Mutations in a minibinder against a T9SS type A sorting domain

The starting design was a helical minibinder of 91 residues, set against the strands and adjoining loops of a T9SS type A sorting domain-containing protein from an Ignavibacteria bacterium. All structures and binding effects described here were inferred by computation, not observed in experiments.

Target: MIGTPDNFSLTQNYPNPFNPSTKISYSIPSEGKVSLSIFDMTGKEVKSLVNSVQTAGYYSVSFDGSSLASGVYYYRVTVTGQNNFVATRKMLLVK

Starting design: DELMEIIIKMMYALLDGDKDKGIKYGVEFLKKAKDREEAKKIVFEVILYGFAPYIDENMSEEEFKEIAKEYAKERRKAKKLLQKILEEEER

The two are predicted to dock like this:
Amino acid sequence: MIGTPDNFSLTQNYPNPFNPSTKISYSIPSEGKVSLSIFDMTGKEVKSLVNSVQTAGYYSVSFDGSSLASGVYYYRVTVTGQNNFVATRKMLLVK
Amino acid sequence: DELMEIIIKMMYALLDGDKDKGIKYGVEFLKKAKDREEAKKIVFEVILYGFAPYIDENMSEEEFKEIAKEYAKERRKAKKLLQKILEEEER
């Protein structure tokens, strides 16, 4: 049974650790402008995965780390709209 | 893959705060890996992952901007644990 989400969420990427690809999943309960980006440990953005308006729903986005060095990375989602959400999680690339 | 399994065990040990198990698995990885310099880099990154504070799902933009300052502190801590692992490997 699948419906619209009741809550915002950002889940742990799977697989983690990953080599070189992983999936990042999030949910939004209402329409909003979504930004999902990858950052290194200094806070520098290394990749933008989502930057668009999205309707309520469950989302899964693939990330390919093949051009990056092994290490710790953050992924951060921001949603702005009727309700706002921000979440950040860490992931470990081991090539 | 045996090496990836060791890394996963090391990661979870450090996330649980069990430094003794973290050191044990780090030593095991270093002894089994074929490229020593690459292996030391991987162990260092696993330590950083384990030491990095749990990220609050609601981390504010202000808090996130400060992550670079925390990185320098965590790097120093991680280097000390890596050194301890290297010493234990030689024992």

Binder helix 1 rested on target P17 and V94. From helix 3, binder Y49 lay against target V72, K90, M91 and L92 and hydrogen-bonded to N16 and the K90 backbone. The following binder loop ran past target T88 and R89, and helix 4 covered target F39, M41, T42, Y74 and R76. Each candidate added mutations to the best design so far, initially this one.

Candidate 1, A52→K with F64→W, was predicted to weaken binding. In the binder loop, A52 had made a backbone hydrogen bond to target K90; lysine instead packed on target M41 and hydrogen-bonded to Y74. In helix 4, tryptophan kept the phenylalanine's contacts with target F39, Y74 and T88 but lost R76, while binder I67 left Y74. Either enlargement could have been responsible.

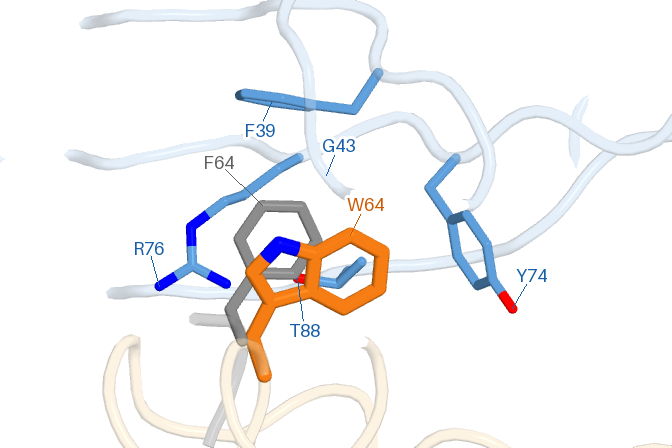
F64→W beside target F39, Y74, R76 and T88, with the old side chain gray, the new one orange and the target's residues blue. Throughout, dashed lines are the polar contacts of just the one model drawn; a bond that most other predictions lack is treated as absent in the text.

Candidate 2 combined E45→R and M59→F and came out far behind in the prediction. E45, in helix 3, had packed on target G71 and hydrogen-bonded to the V72 backbone, whereas arginine only packed on S70. Its side chain cannot accept a hydrogen bond as glutamate's can, which may have mattered. In the loop, F59 packed on target F39 and R76 but lost the backbone bond to R76.

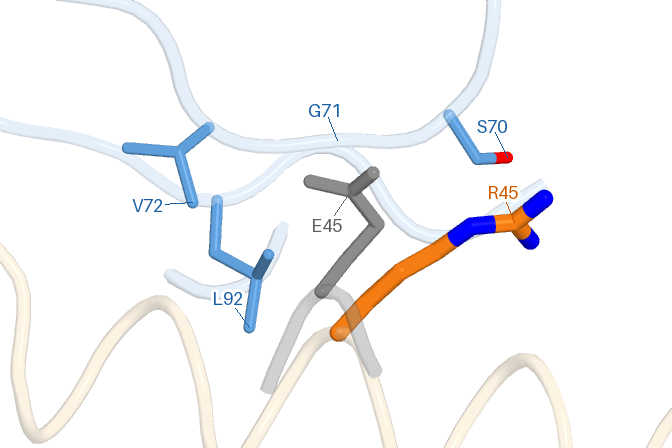
E45→R near target S70, G71 and V72.

With E57→D and E61→D, candidate 3 left predicted binding about the same. Loop residue 57 kept its salt bridge to target R89, and helix 4 residue 61 kept its own to R76. The shorter acids apparently still reached their partners.

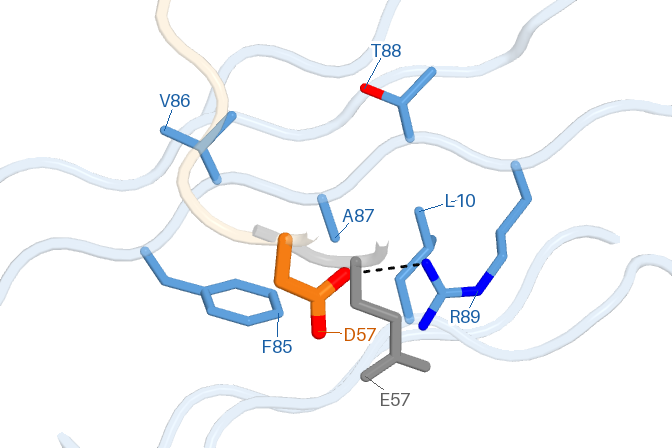
E57→D near target A87, T88 and R89.

Candidate 4 paired L15→Y with F64→W and fell behind in the prediction. L15, in helix 1, had grazed target K90, and tyrosine found no lasting contact. W64 lay on target G43 and Y74, giving up F39, R76 and T88, and binder I67 again left Y74. The larger ring may have fitted this site less well.

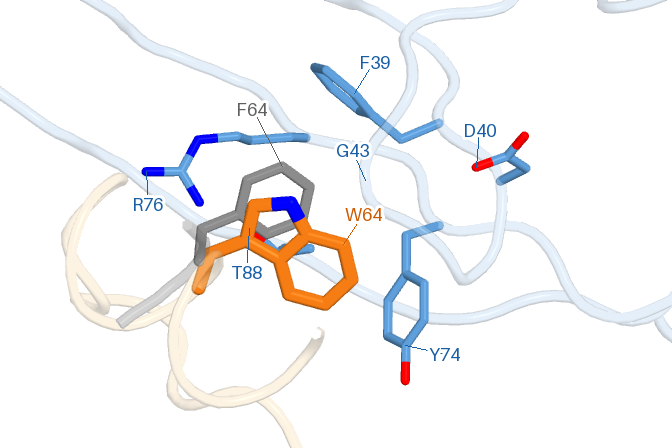
F64→W among target F39, G43, Y74, R76 and T88.

I8→L, M11→Q and E57→Q, in candidate 5, were predicted to weaken binding greatly. L8 only brushed target P17, on which isoleucine had packed, and Q11 kept that contact but put a polar amide against a nonpolar ring. Uncharged Q57 exchanged the salt bridge to target R89 for contacts with A87 and the L10 backbone. Their separate effects could not be resolved.

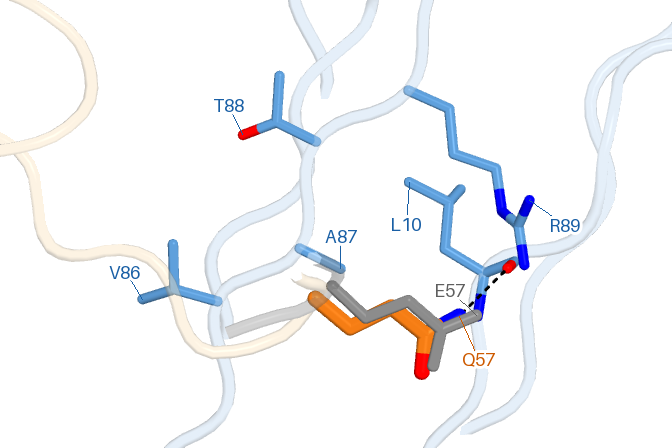
E57→Q near target L10, A87 and R89.

Candidate 6 carried V46→A and Y49→M in helix 3 and finished far behind in the prediction. Residue 46 stayed at the edge of target L92. Methionine packed on the same target residues as tyrosine, but the hydrogen bonds to N16 and K90 disappeared, and binder I55 left target T88. Nonpolar packing alone was probably insufficient here.

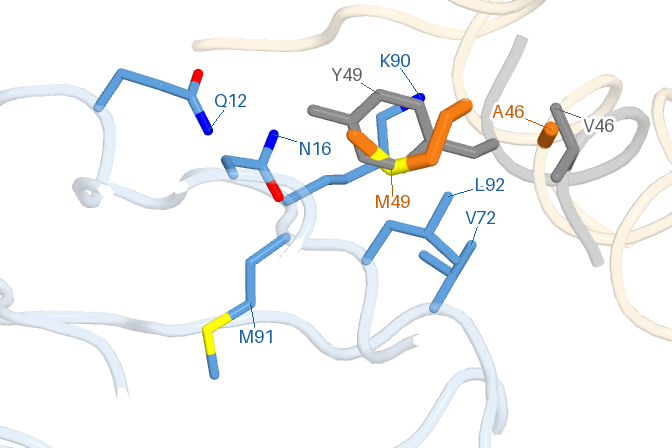
Y49→M and V46→A near target N16, V72, K90, M91 and L92.

Weaker binding was predicted for candidate 7, with I8→M, L48→I and D56→F. M8 still packed on target P17, and loop residue 56 remained marginal to T88. In helix 3, residue 48 shifted from target M41 to V72, while binder N58 gained a backbone bond to target V86. These contacts offered no clear explanation.

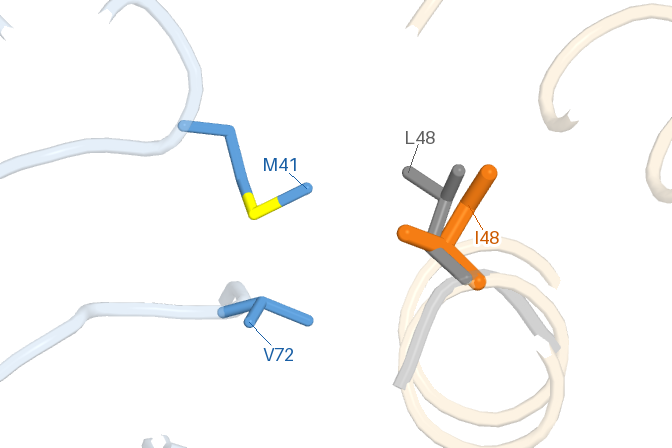
L48→I beside target M41 and V72.

Candidate 8, bearing A52→V, E63→D and I67→F, came out about level in the prediction. Valine preserved the backbone bond to target K90 and added packing on M41 and K90. In helix 4, residue 63 stayed off the target, and F67 largely lost isoleucine's contact with target Y74. Gains and losses may have cancelled.

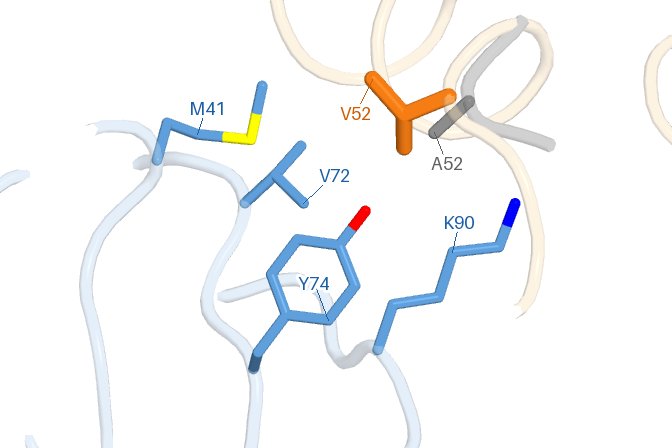
A52→V near target M41, V72, Y74 and K90.

Candidate 9, G50→A with Y71→I, was predicted to strengthen binding. In helix 4, tyrosine had packed on target M41 and T42; isoleucine packed on M41 and Y74, and binder L48 gained target V72. The compact side chain may have let these nonpolar surfaces meet more closely. A50 only grazed target K90, but alanine suits helices better than glycine and may have steadied helix 3. Both mutations were carried forward in the new best design so far.

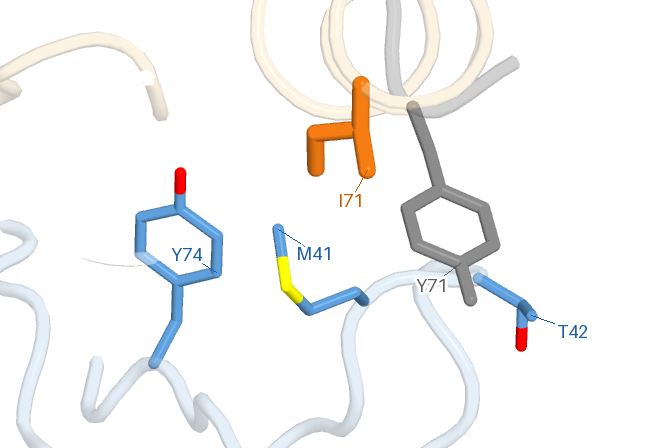
Y71→I beside target M41, T42 and Y74.

P53→W and I67→V put candidate 10 far behind in the prediction. The loop proline had lightly touched target Y74 and K90, tryptophan only K90, and the shorter V67 lost Y74. Although binder D56 gained a salt bridge to target K90, binder Y49 lost a backbone bond to it, and binder L48 and I55 lost packing. Removing the rigid proline may have disturbed the loop.

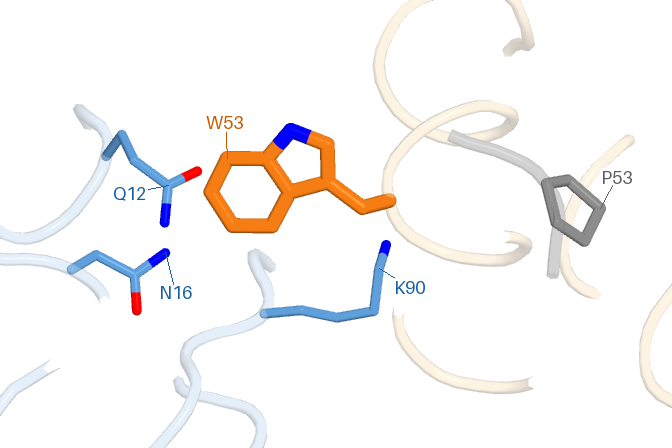
P53→W near target Q12, N16 and K90, with the old binder overlaid on the new pose.

Candidate 11 introduced I8→L, E38→R and A50→Y and was predicted to bind more weakly. Leucine again made only glancing contact with target P17, suggesting a poorer shape match than isoleucine. In helix 3, R38 gained a hydrogen bond to the backbone of target K95, while Y50, despite its bulk, merely brushed K90.

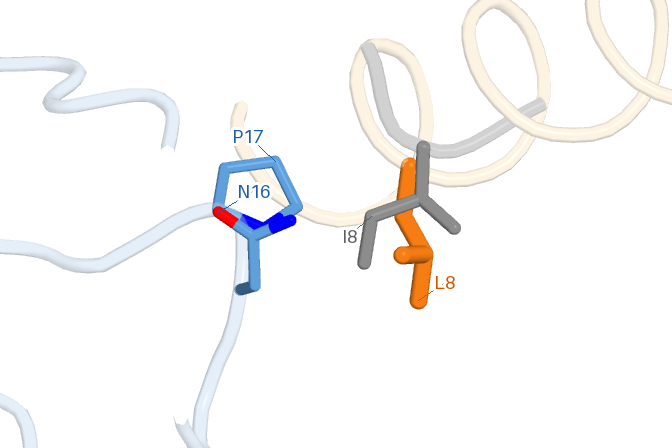
I8→L near target N16 and P17.

For candidate 12, A52→K with E61→D, predicted binding was much weaker. D61 formed a salt bridge with target R76, which E61 now only grazed. However, K52 again lost the backbone bond to target K90, and binder L48 left target V72. Since E61→D had appeared in a level candidate, the long, positive lysine beside target K90 was the likelier cause.

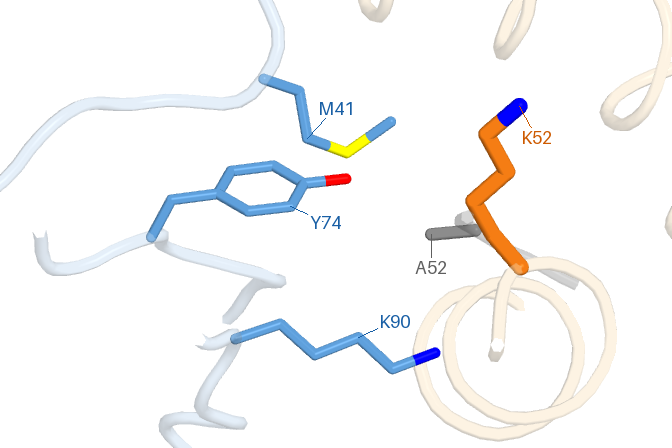
A52→K near target M41, Y74 and K90.

Candidate 13, with L48→F and F64→Y, trailed far behind in the prediction. F48 retained packing on target M41 and V72, but Y64 made no lasting target contact, and binder M59 lost its backbone bond to target R76. Either the added hydroxyl or the extra bulk at 48 might have displaced this end of the binder.

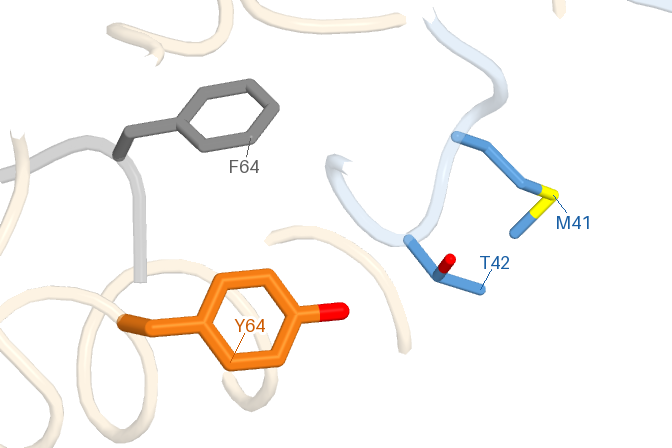
F64→Y with target M41 and T42, the old binder overlaid on the new pose.

Together, E38→Q, K41→L and M59→F were predicted to weaken binding in candidate 14. In helix 3, residue 38 still skimmed target S70 and K95, and residue 41 stayed clear of the target. F59 packed on target T88 and again lacked the backbone bond to R76, the most evident loss.

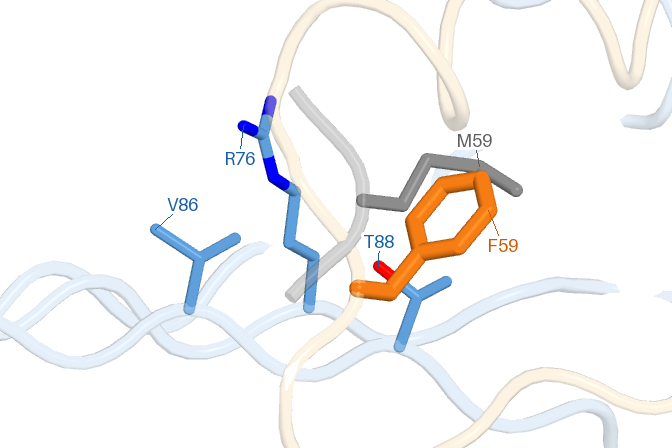
M59→F near target R76, V86 and T88.

Candidate 15, M59→I with F64→W, made little difference to predicted binding. I59 lost the backbone bond to target R76, and W64 packed on target G43 and R76, leaving F39, Y74 and T88. The contacts did not explain this tolerance, which suggested that neither the bond nor the phenylalanine was indispensable.

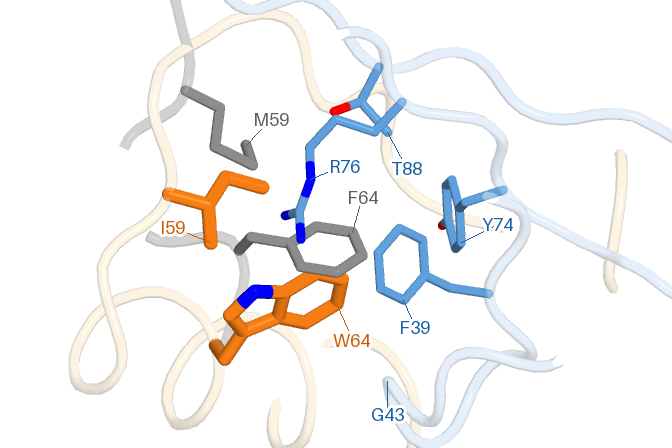
F64→W and M59→I near target F39, G43, Y74, R76 and T88.

Candidate 16 contained I8→M, S60→I and F64→M and came out well behind in the prediction, by a large margin. M8 stayed on target P17, and loop residue 60 remained peripheral to R76. M64 packed on target F39 and G43 but lost Y74, R76 and T88, perhaps because a flexible chain covers less than a flat ring.

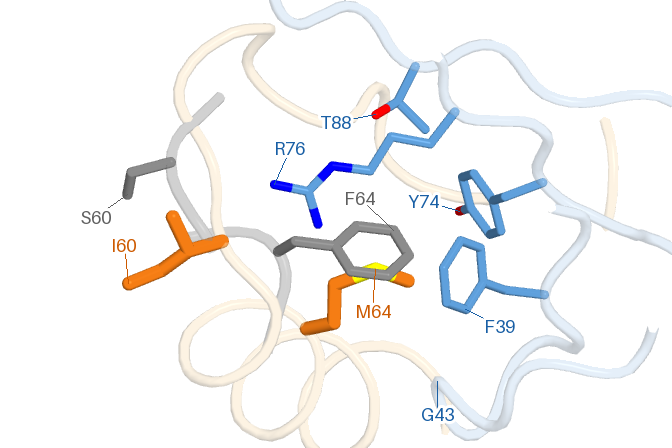
F64→M and S60→I near target F39, G43, Y74, R76 and T88.

Y54→Q, I55→F and A68→T brought candidate 17 out ahead in the prediction. In the loop, Q54 brushed target K90, where tyrosine had made no lasting contact, and F55 kept target Y74 and T88 while offering a broader, aromatic face. In helix 4, T68 added target G43 to alanine's contact with T42, and binder E57 gained packing on target F85. Fuller packing plausibly helped, though no mutation was isolated. All three were retained.

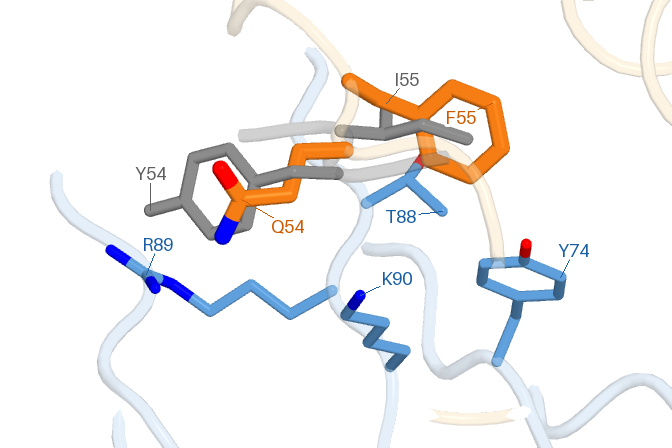
I55→F and Y54→Q near target Y74, T88, R89 and K90.

Candidate 17 was the best design overall, carrying G50→A, Y54→Q, I55→F, A68→T and Y71→I. It was predicted to bind more strongly than the starting design, with a confidently modelled interface.

Final design: DELMEIIIKMMYALLDGDKDKGIKYGVEFLKKAKDREEAKKIVFEVILYAFAPQFDENMSEEEFKEITKEIAKERRKAKKLLQKILEEEER

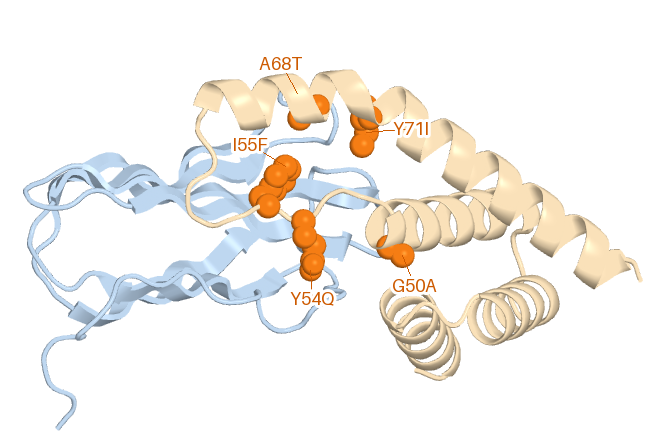
The final complex, with the target pale blue, the binder pale orange and side chains that differ from the start as orange spheres.

For this target, the predictions favored close nonpolar packing supported by hydrogen bonds to the target backbone, although mutations were always tested in groups. The core of the interface was binder Y49, packing and hydrogen-bonding around target K90, with E45 bonded to target V72, L48 on M41 and V72, and a small residue at 52 keeping its backbone bond to K90. Binder I8 and M11 supplied nonpolar cover for target P17. Aromatic F55 and F64 suited target Y74 and T88, while compact T68 and I71 suited target M41 to G43. The starting salt bridges to target R76 and R89 were absent from the final design's main contacts. The predictions argued against lysine at binder position 52, arginine at 45, methionine at 49, phenylalanine at 59, and replacing I8 or P53. At 64, tyrosine and methionine accompanied large predicted losses, and tryptophan at best broke even.